The target is a Corynebacterium protein containing a methylated-DNA-[protein]-cysteine S-methyltransferase DNA binding domain. The site spans several helices and their neighboring loops, and the binder is a 116-residue nanobody.

Target sequence: MDDLHDRVGEVLALIDDGEVTGYGEIAGAIGVPRGARAVARALANGGFGWDLAAPVIPVGTVRGGQGRSRHFIVPEMGEGENSRSAGLARRAVSFTRDGDNLLIPTSQCLDADELAERLGLSGR

Starting nanobody: EVQLVESGGGLVQPGRSLTLSCAASGFTIDGSYVGWYRQAPGKQRELVAAIEAGLIGYADSVKGRFTISRDNAKNSIYLQMNSLRPEDTALYYCAAEDLDTNVDYWGQGTQVTVSS

In silico complex, binder last:
């Protein structure tokens, strides 16, 4: 039984429209320290569907100096309906395009504590 | 010590192909954000291709001509460049992001020059 895969799926289901999060935030929420790569592998192999997975972004890509950036700078990925921009749009995530990058407001990002709280409420 | 080492650059005529390789050591590329970037003289560094969690992205200017791939057993990524054009001339960098620390690693770059 792949408990990590199931826990990742539970967290994905708790991300609401308009929200994004990072791989490390999911790992933190499910109690797996330094587990961001394991979360990334679960998303790559897990069959969750793009509408569930699209809000997970590389949050280390914030442009600008410390405390000044309001956006993550995230590359466009995928094609057509399976592109990042298409997935984010279907999830009502706000962004603007800058060349081959998407600018996603940092205010839309859930941290690990917020995700963990939602997990606790759903699992009772 | 993390290292990314690119190879495979060179001088080629328009319409020809090259394969770039990037060998990583000191961290594991499986489950990492990895990609190729390029910088032409007088231009800003731009994304060419990337792999993130099973998704692949390409810059519009290279779609249909370039293919990124990953070999986890060799801890390496590759860029197959077909139908090369003079505007593809640039220094090509391999890059990776450790998703746990959010630290970016860059190689030294390999030059690709496309001219008749």
């Amino acid at each position: 039984m792949d408990d990590l895969h199931d826990r990742v799926g539970e967290v994905l289901a708790l991300i609401d429209d308009g929200e994004v999060t990072g791989y490390g935030e999911i790992a933190g929420a499910i109690g797996v320290p330094r587990g961001a790569r394991a979360v990334a592998r679960a998303l790559a192999n897990g069959g969750f569907g793009w509408d569930l997975a699209a809000p997970v972004i590389p949050v280390g890509t914030v442009r600008g100096g410390q405390g000044r950036s309001r956006h993550f700078i995230v590359p466009e990925m995928g094609e057509g309906e399976n592109s990042r921009s298409a997935g984010l749009a279907r999830r009502a995530v706000s962004f603007t395009r800058d060349g081959d990058n998407l600018l996603i407001p940092t205010s839309q990002c859930l941290d690990a504590d917020e995700l963990a709280e939602r997990l606790g409420l759903s699992g009772r | 010590e993390v290292q990314l080492v690119e190879s495979g650059g060179g001088l080629v005529q328009p319409g020809r192909s090259l394969t770039l390789s990037c060998a990583a050591s000191g961290f594991t590329i499986d489950g990492s954000y990895v990609g190729w970037y390029r910088q032409a003289p007088g231009k800003q560094r731009e994304l060419v291709a990337a792999i993130e969690a099973g998704l692949i992205g390409y810059a519009d200017s290279v779609k249909g001509r370039f293919t990124i791939s990953r070999d986890n057993a060799k801890n390496s990524i590759y860029l197959q460049m077909n139908s090369l054009r003079p505007e593809d001339t640039a220094l090509y960098y391999c890059a990776a992001e450790d998703l746990d620390t959010n630290v970016d690693y860059w190689g030294q770059g390999t030059q690709v020059t496309v001219s008749s």

Target Y23 and P58 are central to the site, which also includes basic R34, R37 and R41 and loops bearing V62 and M77. Numbering is sequential, not by an antibody scheme, and residues belong to the binder unless assigned to the target. All structures and binding outcomes here come from computation, and none is measured. Each variant is compared with the parent sequence, the best design at that point.

G57I, D100Y and N102H alter a glycine beside target E76–G78, an aspartate hydrogen-bonded to the backbone of target G35 and A36, and an asparagine against target G60. The predicted effect is strongly unfavorable for binding. No reliable pose emerges, and the cause cannot be assigned to one mutation.

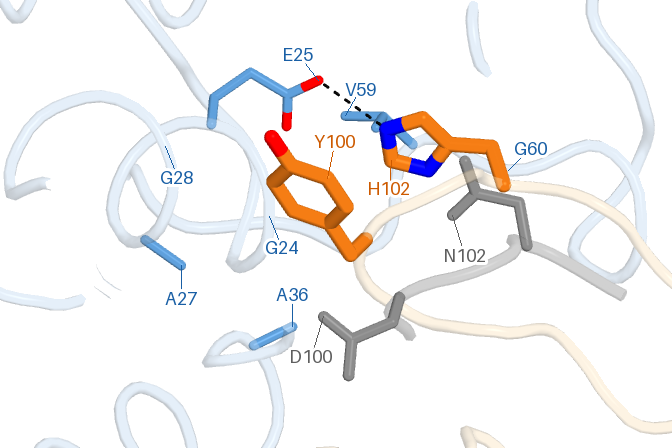
D100Y and N102H near target G24, E25, A36 and G60, with old side chains gray, new ones orange and target residues blue. Only one of the repeated predictions is pictured each time, with dashes for its possible hydrogen bonds; only those that persist from model to model count as bonds in the text.

S32Y enlarges a CDR1 serine that grazes target R37. After this mutation, the nanobody is expected to bind as before. The tyrosine rests against the arginine, without evident benefit.

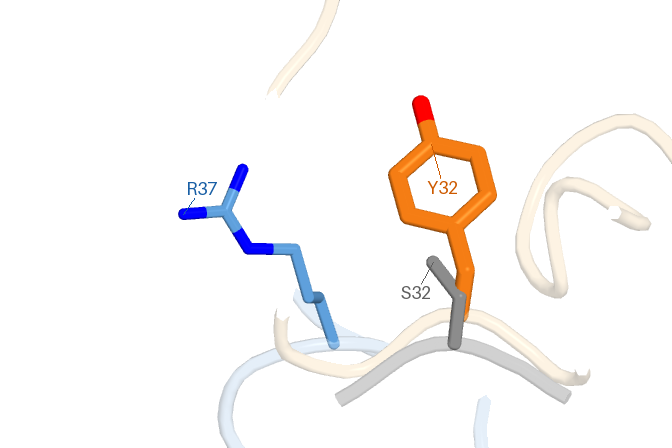
S32Y with target R37.

G31Q, G57V and D100I replace glycines skirting target R37 and M77, respectively, and the aspartate bonded to the target backbone. Placed in the parent sequence, they shift predicted binding sharply for the worse. The complex cannot be modelled with confidence. The glycines may supply needed room or flexibility, although neither change is isolated.

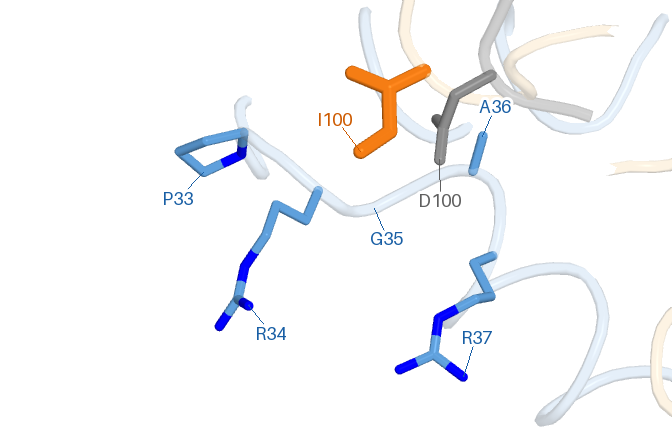
D100I with target residues P33 through R37.

I51V shortens a CDR2 residue in marginal contact with target M77. The mutant is classed as neutral for predicted affinity. Valine remains equally peripheral.

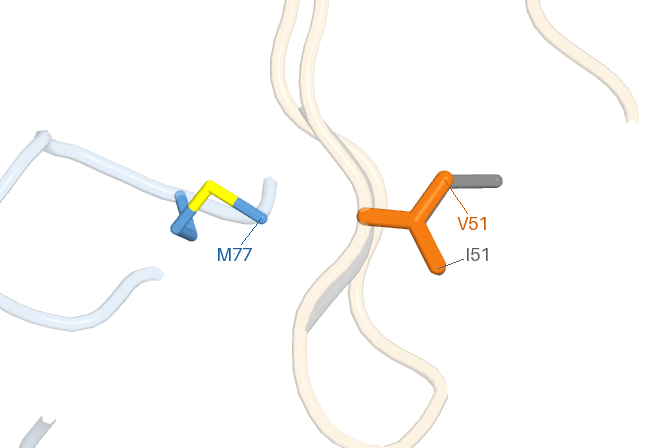
I51V with target M77.

E52I removes a CDR2 glutamate that hydrogen-bonds to target Y23, lies against target P58 and forms a salt bridge with target R84. The computed effect on binding is strongly unfavorable. No dependable pose remains, probably because isoleucine can make neither polar interaction.

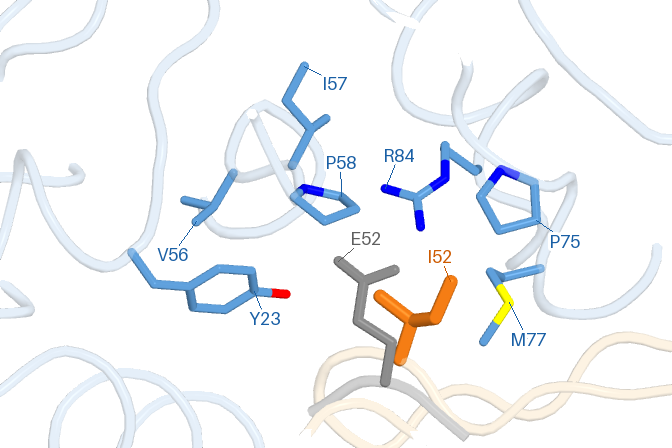
E52I, laid onto the parent's pose, with target Y23, P58 and R84.

A50M lengthens a CDR2 side chain resting on target M77. Afterward, the nanobody is predicted to bind about as tightly. Methionine meets the same partner, suggesting spare room but little to gain.

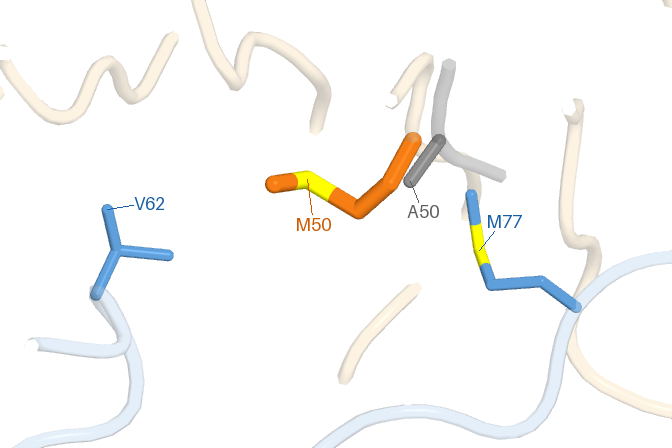
A50M with target V62 and M77.

A53M replaces a CDR2 alanine against target Y23 and A40. In the parent sequence, it leaves predicted binding where it was. Methionine trades target A40 for target L43, A44 and W50, apparently an even exchange.

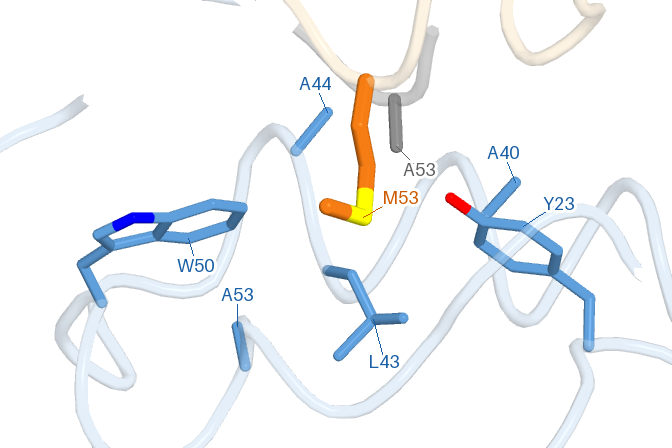
A53M with target Y23, A40, L43, A44 and W50.

L55S, L99F and D100F change a leucine on target W50 and M77, a leucine on target Y23, and the aspartate at target R34–A36. This variant is predicted to be strongly affinity-reducing. It yields no trustworthy pose, so contacts cannot identify the cause.

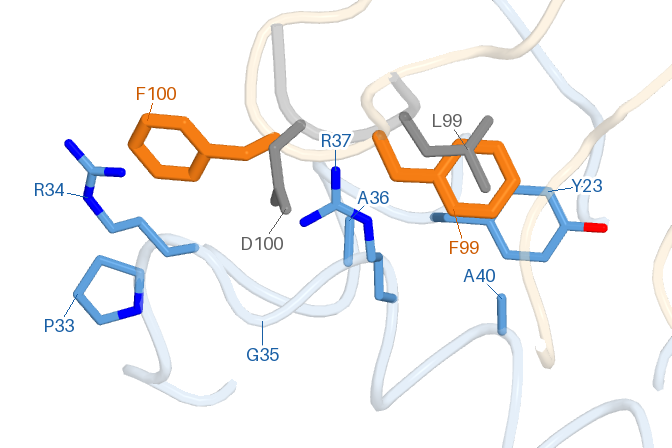
L99F and D100F with target Y23, R34, A36 and A40.

D30Y replaces a CDR1 aspartate lying against target R41. The modelled effect is neutral for binding. Tyrosine keeps that contact and adds hydrogen bonds to target R41, through backbone, and target N45, gains perhaps offset by losing a negative charge near arginines.

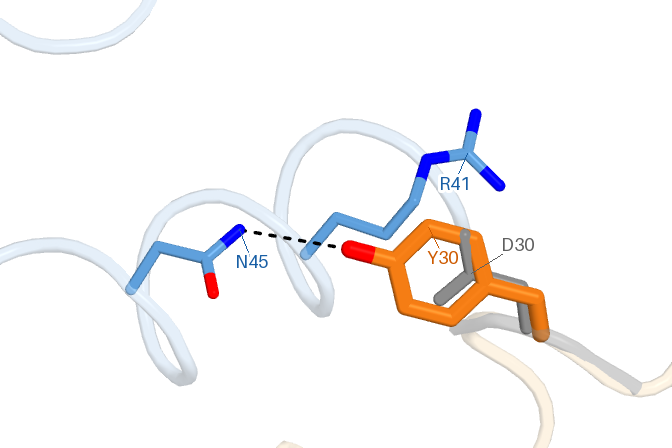
D30Y with target R41 and N45.

L55N puts an amide in place of the CDR2 leucine touching target W50 and M77. After this mutation, the nanobody is predicted to bind tighter, and the variant becomes the parent sequence. Asparagine stays against target M77, while framework Y37 gains contact with target V62. A smaller polar group may let the interface settle differently, though the contacts leave this uncertain.

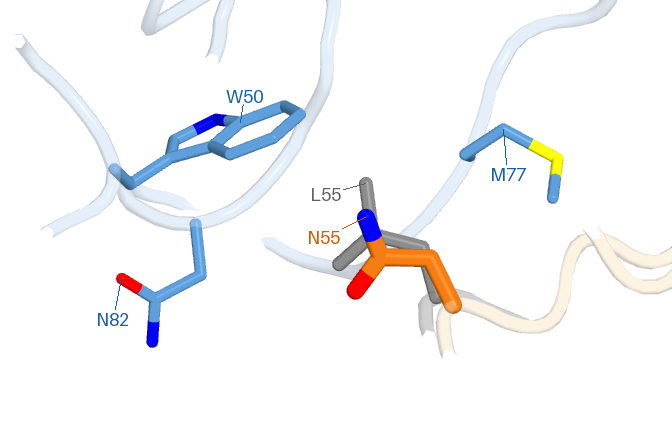
L55N with target W50, M77 and N82.

E97L replaces a CDR3 glutamate hydrogen-bonded to the backbone of target G60 and T61. Added to the parent sequence, it shifts predicted binding favorably and is carried forward. Leucine gives up those bonds but still lies against target G60. Plausibly, the bonds do not repay the cost of stripping water from a carboxylate.

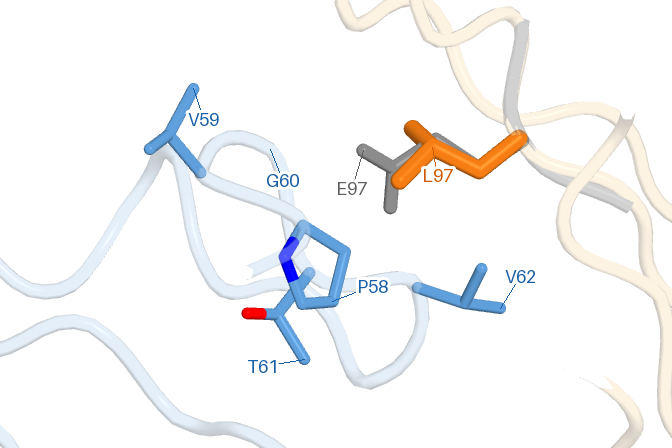
E97L with target P58, G60, T61 and V62.

T28I, S32N and L99F alter a threonine on target R37, the serine grazing that arginine, and a leucine now touching target Y23 and P58. The combination is predicted to be affinity-enhancing, and all three mutations are kept. I28 and N32 both contact target R37. F99 retains the leucine's partners, reaches target A40 and makes a main-chain hydrogen bond with target G24. Elsewhere, N102 bonds to target E25, and N55 loses a seemingly marginal contact with target W50. The aromatic ring may fill the site better, but its contribution is not isolated.

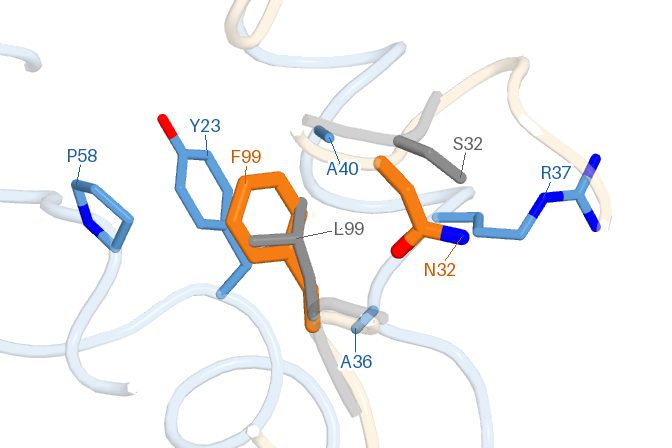
L99F and S32N with target Y23, R37, A40 and P58.

I51W, I56T and D100W change the isoleucine near target M77, another whose backbone pairs with target G78, and the aspartate bonded to target G35 and A36. The expected effect on binding is neutral. W51 stays peripheral, and T56 preserves the backbone pairing. W100 loses the hydrogen bonds but spreads across target G24, A27, G28, P33, R34 and A36. This broad packing may also compensate for the loss of the bond between N102 and target E25.

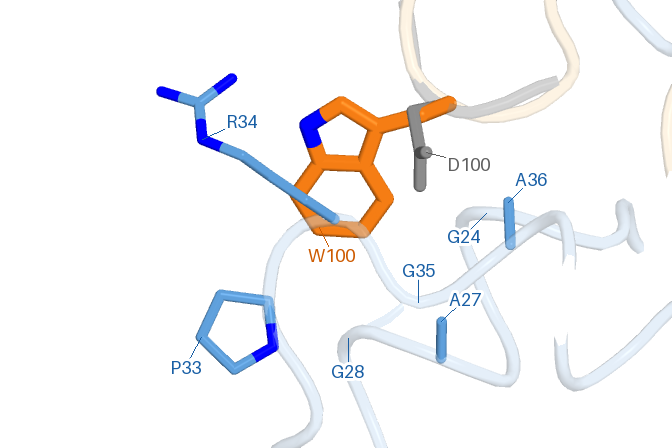
D100W with target G24, A27, G28, P33, R34 and A36.

A96G trims a CDR3 alanine that has no persistent target contact. With this change, the nanobody is expected to bind as before. Glycine makes no lasting contact either, so the methyl group seems dispensable.

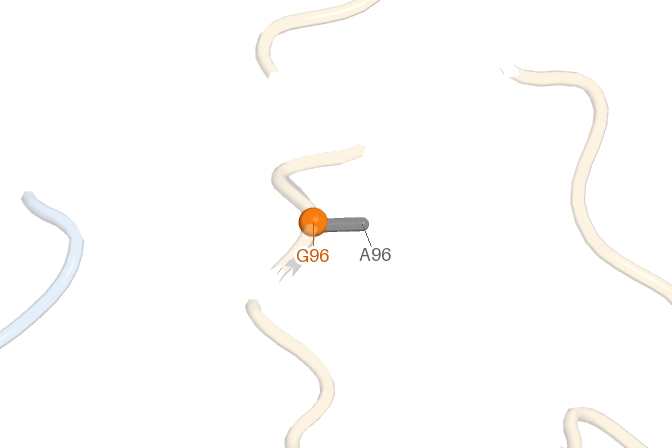
A96G, with no target residue near enough to be drawn.

A96L enlarges the same noncontacting alanine. Introduced into the parent sequence, it greatly weakens predicted binding. Leucine only brushes target R37, yet the pose moves: F99 and D104 engage that arginine, I28 and D30 lose interactions with it, and Y33 leaves target P75. Bulk at the base of CDR3 probably disturbs the arrangement of the loops.

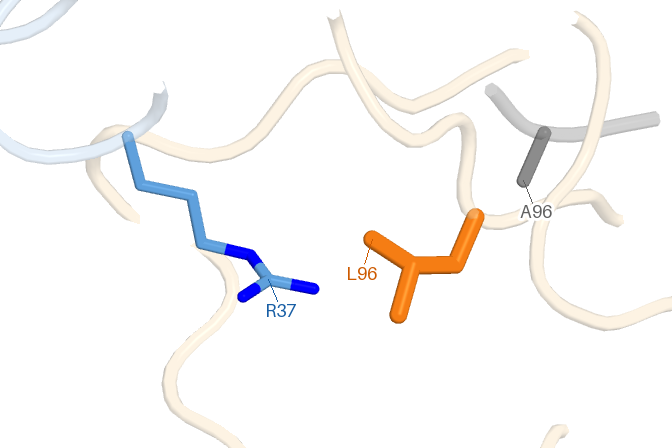
A96L with target R37.

G54K adds a long, charged side chain to a CDR2 position that scarcely reaches target A44. The mutant is computed to be affinity-neutral. Lysine settles against that alanine while binder A53 loses target Y23 and A40, changes that may cancel.

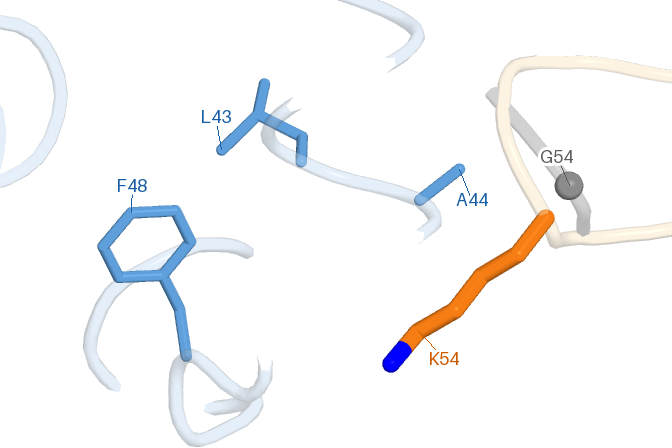
G54K with target L43, A44 and F48.

I28L, G31L and F99M replace the isoleucine on target R37, a glycine skirting the same helix, and the phenylalanine against target Y23, A40 and P58. The predicted effect is unfavorable for binding. L28 largely withdraws from target R37, while L31 meets target R37 and R41. M99 holds target Y23 and G24 but loses target A40 and P58. Reduced packing at positions 28 and 99 is a plausible cause, as is crowding at 31.

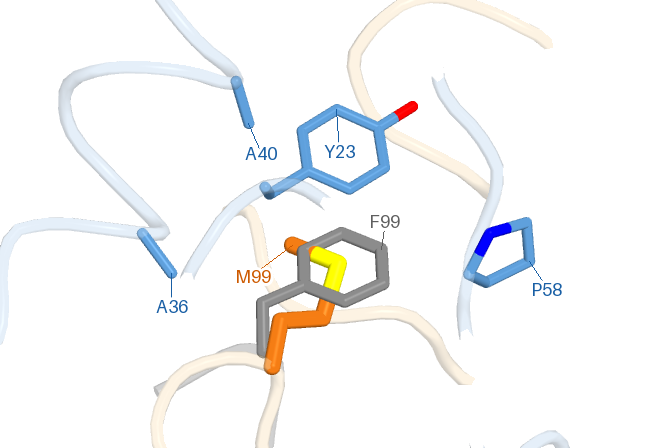
F99M with target Y23, A36, A40 and P58.

N55L, D98Y and T101D revert the asparagine on target M77 and change two CDR3 residues lacking stable target contacts. After these mutations, the nanobody is predicted to bind more loosely. L55 regains target W50 and Y98 hydrogen-bonds to target R34, while D101 remains unengaged. However, N32 leaves target R37 and F99 loses its bond to target G24. The reversion may contribute, consistent with L55N alone, and CDR3 may also be displaced.

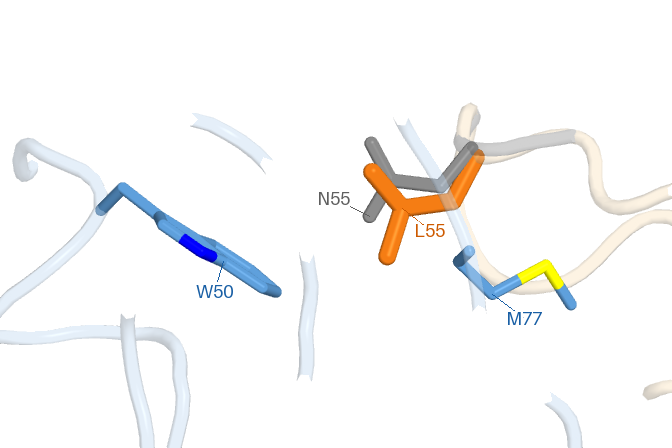
N55L with target W50 and M77.

The best design overall carries T28I, S32N, L55N, E97L and L99F. Its interface is modelled with confidence, and its predicted binding is far better than that of the starting nanobody.

Final sequence: EVQLVESGGGLVQPGRSLTLSCAASGFIIDGNYVGWYRQAPGKQRELVAAIEAGNIGYADSVKGRFTISRDNAKNSIYLQMNSLRPEDTALYYCAALDFDTNVDYWGQGTQVTVSS

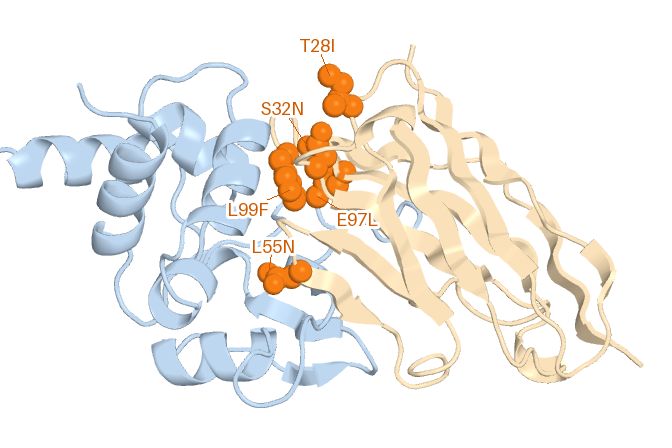
The final complex, with the target pale blue, the binder pale orange and side chains that differ from the start as orange spheres.

The predictions favor a binder that keeps glutamate at 52, paired with target Y23 and R84, and places nonpolar packing nearby. Leucine suits position 97, against target P58, G60 and V62, with Y33, Y37 and W106 also covering that valine. Asparagine is preferred over leucine at 55, beside target M77. Phenylalanine at 99 on target Y23, A40 and P58 is favored as part of a group with I28 and N32 on target R37. Position 56 holds target G78 through its backbone, with either isoleucine or threonine.

The predictions argue against a hydrophobic replacement at 52 and bulk at 96. More tentatively, they discourage enlarging G31 or G57, changes seen only in combinations. Aspartate is the conservative choice at 100, although tryptophan is tolerated in one variant. Larger side chains that merely add contacts at 30, 32, 53 or 54 bring no predicted gain in affinity.